User: A methionine at the very start of the target, a bacterial CBS domain-containing protein, is touched by both chains of this antibody Fv.

Target: MSLLAIMTPRTRLVTTTGEANLASLRAVFSQARFQHVPVVDSMDRVVGIVSVKDYFKELSPMMEAASEQAIGLMMRSRKVSQVMSAPVFTVAPETSIRQAASTLVERNISCLLVTDAQQRLLGLVSWKDLMKAALLAKPKPAQPPA

Starting binder: VH: QVQLQESGPGLVKPSETLSLTCTVSGFSLSSYDAHWVRQAPGKGLEWLGVIDEGGETFYNTPFTSRLTISVDTSKNQFSLKLSSVTAADTAVYYCARGQTVALDHWGQGTLVTVSS VL: EIVLTQSPDFQSVTPKEKVTITCRASWSVSVLLHWYQQKPDQSPKLLIKHATTLQSGIPSRFSGSGSGTDFTLTINSLEAEDAATYYCQQFSNLQMTFGQGTKLEIK

Structure prediction before any mutation:
Amino acid sequence: MSLLAIMTPRTRLVTTTGEANLASLRAVFSQARFQHVPVVDSMDRVVGIVSVKDYFKELSPMMEAASEQAIGLMMRSRKVSQVMSAPVFTVAPETSIRQAASTLVERNISCLLVTDAQQRLLGLVSWKDLMKAALLAKPKPAQPPA
Amino acid sequence: QVQLQESGPGLVKPSETLSLTCTVSGFSLSSYDAHWVRQAPGKGLEWLGVIDEGGETFYNTPFTSRLTISVDTSKNQFSLKLSSVTAADTAVYYCARGQTVALDHWGQGTLVTVSS
Amino acid sequence: EIVLTQSPDFQSVTPKEKVTITCRASWSVSVLLHWYQQKPDQSPKLLIKHATTLQSGIPSRFSGSGSGTDFTLTINSLEAEDAATYYCQQFSNLQMTFGQGTKLEIK
Repeated sequence: MSLLAIMTPRTRLVTTTGEANLASLRAVFSQARFQHVPVVDSMDRVVGIVSVKDYFKELSPMMEAASEQAIGLMMRSRKVSQVMSAPVFTVAPETSIRQAASTLVERNISCLLVTDAQQRLLGLVSWKDLMKAALLAKPKPAQPPA
Repeated sequence: QVQLQESGPGLVKPSETLSLTCTVSGFSLSSYDAHWVRQAPGKGLEWLGVIDEGGETFYNTPFTSRLTISVDTSKNQFSLKLSSVTAADTAVYYCARGQTVALDHWGQGTLVTVSS
Repeated sequence: EIVLTQSPDFQSVTPKEKVTITCRASWSVSVLLHWYQQKPDQSPKLLIKHATTLQSGIPSRFSGSGSGTDFTLTINSLEAEDAATYYCQQFSNLQMTFGQGTKLEIK
């Protein structure tokens, strides 16, 4: 079963660029239920990913040491490319659900980016997407014990 | 040459089980998804379900209680069983190969009539 | 379930005309919409996958466009052999659906 049948497609994803400042992600993470934001270039090719965890990891030390005004200035001075995870794990659309699940487990990661041969973003597959697919699968007939 | 061919009884009595086999050639069922689609006379296409290359099955929701799709990769065959049929199940039944999320090759179809 | 609604249901057309058929999805399917041609007493044939990709062996007079919810199949110069019923199709959330079909007949 192709990941195209279960993924969150590109049209429903929020993305950012490496040149964006870190403050620009505040609205994305505060308004949305997004756990991850793919980072793309001008040709929509994947160059990285920022998790909500990565965002708060950068924010936390600033909040302890600085005023609200100083925090705002610091967040505007940091680029997404400086904090994003790169390279990211990407998979082809032909990748099976089972292969995707194995990759998430083996790599200890929470999502995969689905890309074409030119690394253009097609969608995102999360643990939630894989679990929904598992719940929708018809159980196989029971096999007798050997 | 990729080919798919449906076979099975053309007449089934109400309340019985409709059973069809699709024999494939030119590709492996361990590498492609296998679908069943039907078309009632004069009507549109209706997807029934799929068995994937790993043997997992997914059914169109209204059919989940009556439909079983299975595969025998050693015989290059996959099958359809639809239980408790009525006249509403009279249709041409197609098997088709799945290429990611599209159906790139289709069998010629076989008409199954449900009649007492 | 994602409902695909085609328009028109039926069209009587003259050869050499440009013909357009639309498919509207009740929810976004990105570019993952596919088009089929079914001639009388034949099985469906895949024409276009992923909204715009013309399948091998399909005449170049066929083209597709659209993304999201609104899609179009275009036949730039209709041939007599194009008299058929056309279906759009999507497969997301592990539920495949087809449009109701658009029948083209030659005047």

How is that methionine held?

Expert: Target Met1 lies against heavy chain (HC) Val50, Asp52 and Phe58, and light chain (LC) Phe91 and Leu94. Every structure and outcome here is a computed prediction, untested by experiment. Numbering is sequential along each chain, and residues without HC or LC belong to the target.

User: The first round changes HC Val50 to Thr, in CDR-H2 against Met1. Does that make a better binder?

Expert: No, the two are predicted to be on par, so the start remains the current lead. Threonine still touches Met1, probably because it resembles valine in shape, though HC Thr100 loses contact with Ser2.

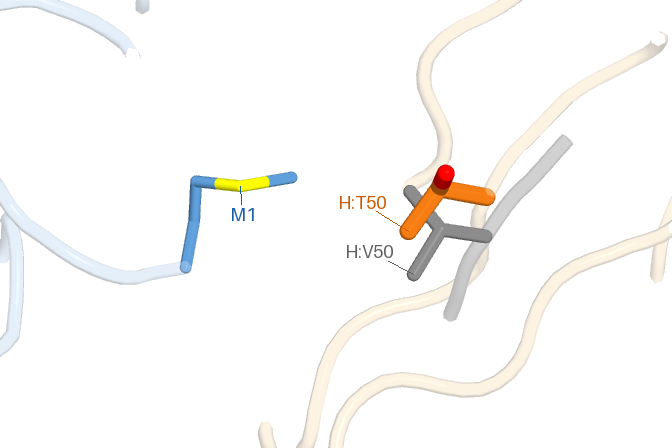
HC Val50 to Thr beside Met1, with the old side chain gray, the new one orange and target residues blue. Dashes in these pictures mark polar contacts in a single prediction; some don't hold up in repeat predictions, and the text doesn't count them.

User: HC Glu56 in CDR-H2 forms a salt bridge with Arg98. Is binding gained or reduced with HC Glu56 to Leu?

Expert: Predicted binding is gained, and the mutation is kept. The salt bridge goes and leucine finds no lasting partner, so the contacts do not explain the gain.

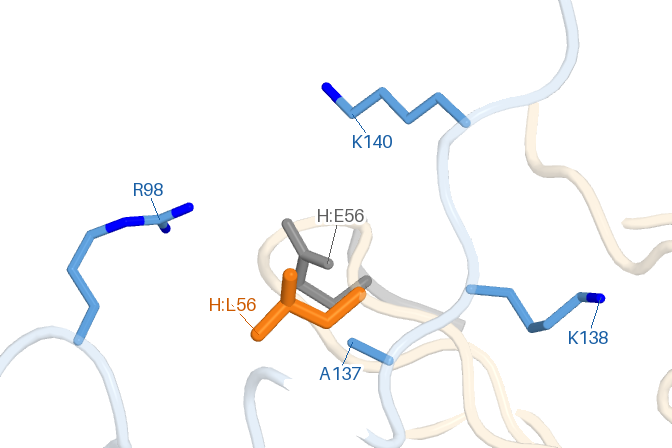
HC Glu56 to Leu, with Arg98, Ala137, Lys138 and Lys140.

User: LC Phe91 in CDR-L3 rests on Met1 and Ala5. Does LC Phe91 to Val favour binding or disfavour it?

Expert: It strongly disfavours predicted binding and is dropped. No reliable bound arrangement emerges. Valine may be too short to fill the ring's space.

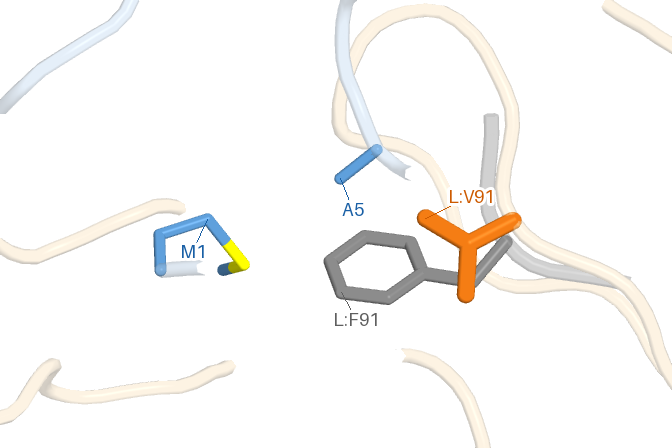
LC Phe91 to Val, with Met1 and Ala5.

User: HC Thr57 in CDR-H2 hydrogen-bonds to the Lys138 backbone. Does HC Thr57 to Ala, together with LC Phe91 to Glu beside Met1 and Ala5, tighten or loosen the complex?

Expert: The pair greatly loosens the modelled complex, and neither is kept. The binder's placement becomes uncertain. A charge among nonpolar side chains is a plausible cause, but this round cannot separate the mutations.

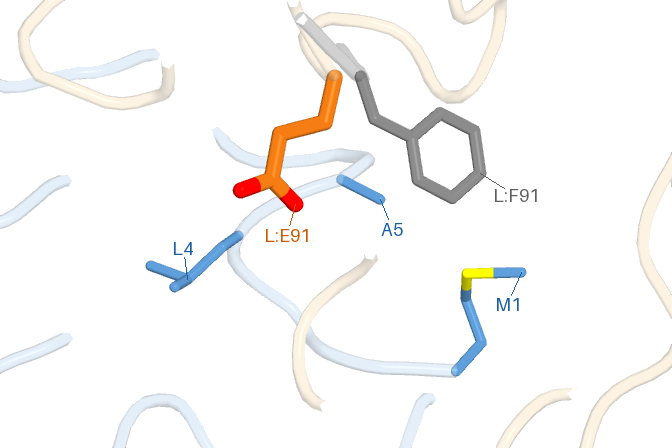
LC Phe91 to Glu, overlaid on the earlier design's pose, with Met1, Leu4 and Ala5.

User: HC Thr100 in CDR-H3 touches Ser2. Is the HC Thr100 to Leu version a better binder than the current lead?

Expert: Yes, it is predicted to be far better and becomes the current lead. Leucine reaches Leu4, Pro93 and Glu94, probably burying more nonpolar surface. Elsewhere, HC Asp33 meets Met1, and backbone hydrogen bonds link LC Ser28 with Arg12 and LC Ser30 with Thr11.

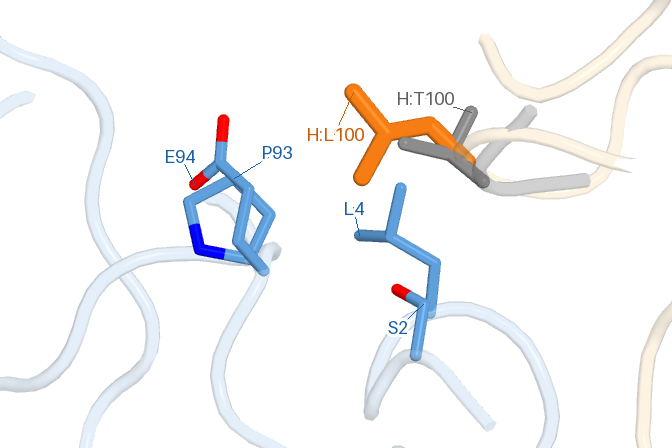
HC Thr100 to Leu, with Ser2, Leu4, Pro93 and Glu94.

User: In CDR-L1, LC Ser28 hydrogen-bonds with Thr11 and Arg12, while LC Leu32 touches Leu4. Is binding gained or reduced with LC Ser28 to Gln plus LC Leu32 to Ser?

Expert: It is reduced in the prediction, so the current lead stands. Glutamine keeps the Thr11 bond and leans on Arg12, but the new serine has no stable contact. The bonds from LC Ser30 to Thr11 and LC Ser92 to Arg12 disappear, while HC Gly54 gains one to Arg98. Uncovering Leu4 or disturbing the polar contacts could each be responsible.

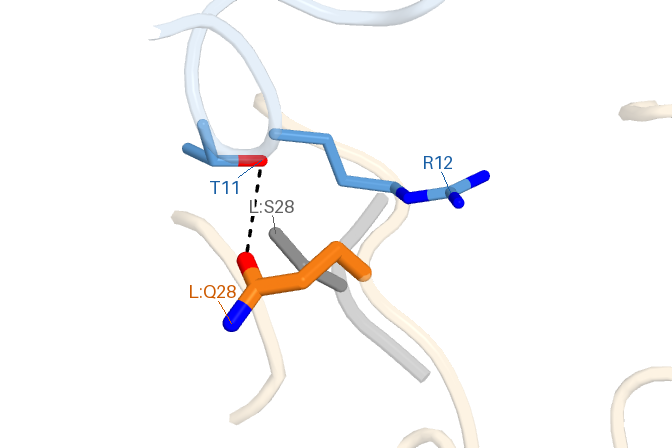
LC Ser28 to Gln, with Thr11 and Arg12.

User: HC Val50 and LC Phe91 both touch Met1, the latter also Ala5. Does HC Val50 to Met with LC Phe91 to Met favour binding or disfavour it?

Expert: The pair heavily disfavours computed binding and is set aside. HC Met50 still touches Met1, but LC Met91 and HC Asp33 no longer do, while HC Leu56 picks up Ala137. Crowding, loss of the ring or both may spoil the fit around Met1.

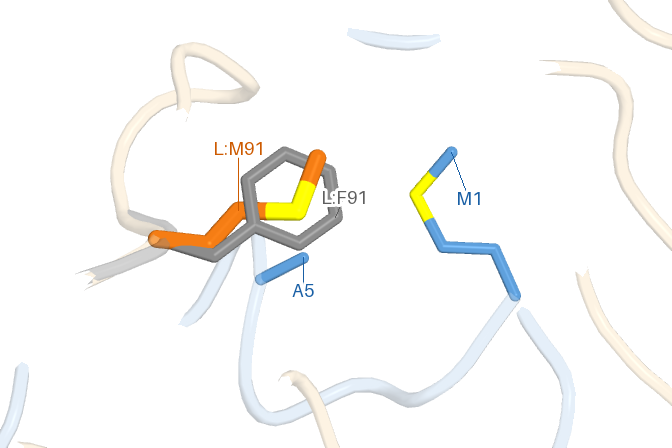
LC Phe91 to Met, with Met1 and Ala5.

User: With HC Leu100 now present, does LC Phe91 to Val, replacing the ring on Met1 and Ala5, tighten or loosen the complex?

Expert: It again loosens the modelled complex greatly and is dropped. The binder has no dependable placement, suggesting that the added CDR-H3 contacts cannot make up for the ring.

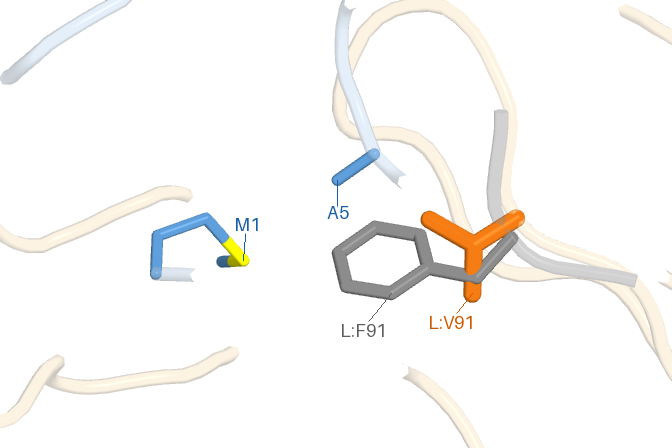
LC Phe91 to Val, beside Met1 and Ala5.

User: LC Asn93 in CDR-L3 shares a backbone hydrogen bond with Ala5. Does LC Asn93 to Tyr make a better binder?

Expert: No, it is predicted to be poorer and is not kept. Tyrosine preserves that bond and adds one to Arg12, and HC Asp33 gains one to the Met1 backbone. However, LC Ser28 and LC Ser92 lose theirs to Arg12, so the bulky ring may displace better partners.

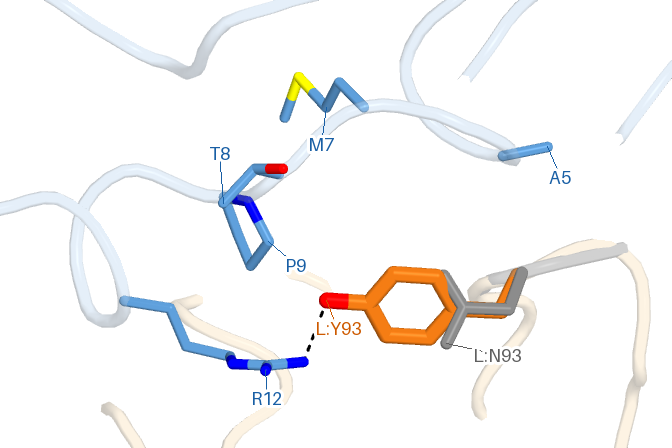
LC Asn93 to Tyr, with Ala5, Met7, Thr8, Pro9 and Arg12.

User: LC Trp27 in CDR-L1 lies against Arg12. Is binding gained or reduced with LC Trp27 to Gln?

Expert: Expected binding is reduced, so tryptophan stays. Glutamine only grazes Arg12. LC Ser28 and LC Ser92 lose their bonds to Arg12 and LC Ser30 its bond to Thr11, although HC Asp33 gains one to Met1. The broad ring probably holds the arginine where the serines can reach it.

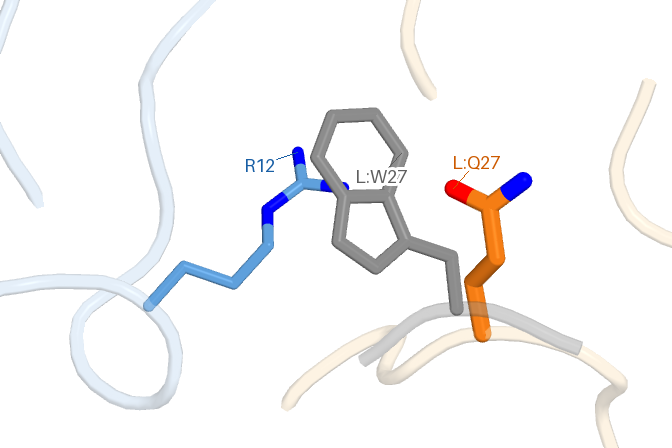
LC Trp27 to Gln, with Arg12.

User: HC Asp33 in CDR-H1 touches Met1, and LC Ser92 in CDR-L3 hydrogen-bonds to Arg12. Does HC Asp33 to Lys with LC Ser92 to Trp favour binding or disfavour it?

Expert: Together they sharply disfavour predicted binding, and the current lead is unchanged. No convincing complex forms. Lysine might repel the target's positive amino terminus, or tryptophan might crowd Arg12, but neither effect is isolated.

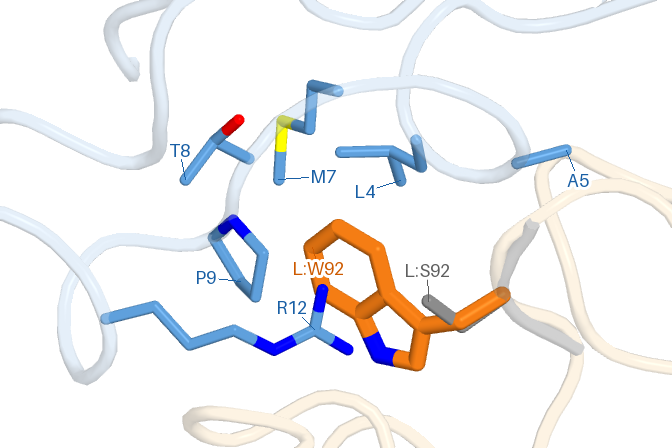
LC Ser92 to Trp, overlaid on the earlier design's pose, with target residues including Leu4, Ala5 and Arg12.

User: Does LC Phe91 to Asn, at the contact with Met1 and Ala5, tighten or loosen the complex?

Expert: It loosens the computed complex severely, so phenylalanine stays. The bound arrangement is uncertain, but a small polar amide seems a poor match for these nonpolar neighbours.

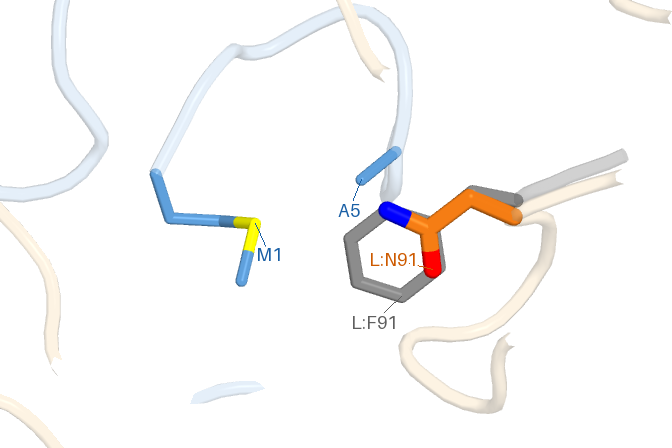
LC Phe91 to Asn, with Met1 and Ala5.

User: HC Thr57 bonds to the Lys138 backbone, and LC Leu32 touches Leu4. Does HC Thr57 to Tyr with LC Leu32 to Trp give a better binder?

Expert: Yes, the variant is predicted to bind better and becomes the current lead. Tyrosine keeps the bond between backbones and lies along Lys140 and Pro141. Tryptophan covers Leu4, Met7 and Leu122, and HC Leu56 now meets Ile97. Both rings plausibly bury more surface, though neither can be credited alone.

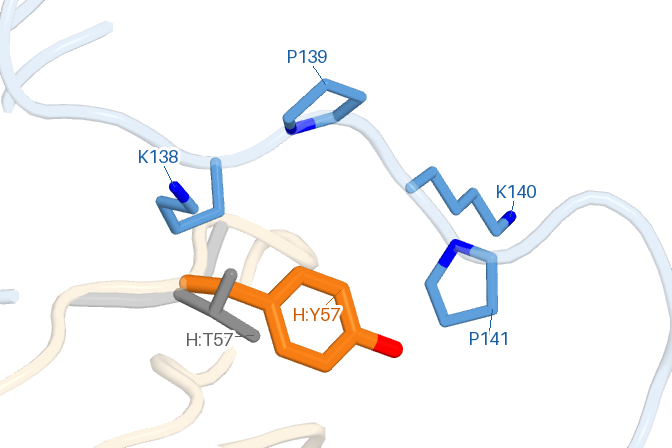
HC Thr57 to Tyr, with Lys138, Pro139, Lys140 and Pro141.

User: HC Asp33 now touches Met1 and hydrogen-bonds to its backbone. Is binding gained or reduced with HC Asp33 to Leu?

Expert: Predicted binding is greatly reduced, so aspartate stays. The binder cannot be placed with confidence. Leucine, like the earlier lysine, cannot accept a hydrogen bond with its side chain, which the target's amino terminus probably needs here.

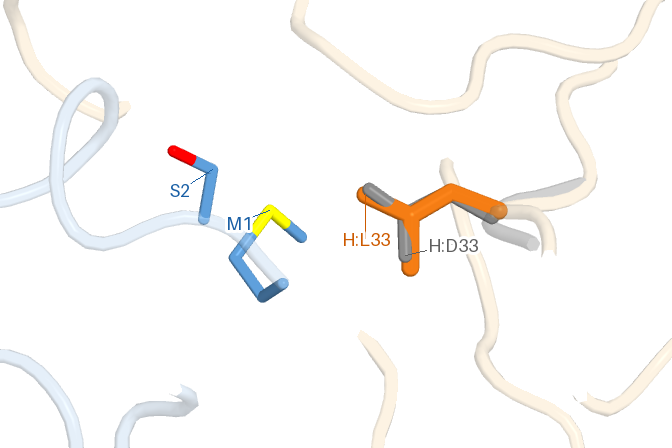
HC Asp33 to Leu, overlaid on the earlier design's pose, with Met1 and Ser2.

User: Which variant ranks highest overall?

Expert: The one combining HC Glu56 to Leu, HC Thr57 to Tyr, HC Thr100 to Leu and LC Leu32 to Trp. It is predicted to bind far better than the start, with a confidently modelled interface.

Its sequence: VH: QVQLQESGPGLVKPSETLSLTCTVSGFSLSSYDAHWVRQAPGKGLEWLGVIDEGGLYFYNTPFTSRLTISVDTSKNQFSLKLSSVTAADTAVYYCARGQLVALDHWGQGTLVTVSS VL: EIVLTQSPDFQSVTPKEKVTITCRASWSVSVWLHWYQQKPDQSPKLLIKHATTLQSGIPSRFSGSGSGTDFTLTINSLEAEDAATYYCQQFSNLQMTFGQGTKLEIK

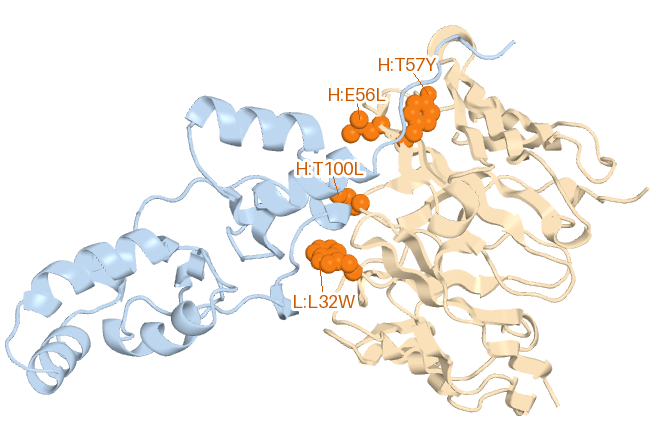
The whole final complex, with the target pale blue, the binder pale orange and side chains that differ from the start as orange spheres.

User: What does this target want from a binder?

Expert: The predictions favour enclosing Met1, with an aromatic ring at LC Phe91 and acidic hydrogen-bond acceptors such as HC Asp33 near its backbone. HC Asp52, HC Glu53, HC Phe58 and LC Leu94 also line that site but are never varied, while HC Val50 tolerates threonine.

Around Leu4 they favour larger nonpolar side chains, most clearly HC Leu100. LC Trp32 there and HC Tyr57 beside Pro141 are supported as a pair, and leucine is preferred to HC Glu56 despite the lost salt bridge. Thr11 and Arg12 appear best served by LC Trp27 and small polar neighbours.

They argue against smaller or polar replacements for LC Phe91, removing the acid at HC Asp33, and bulk at LC Asn93 that disturbs the bonds to Arg12.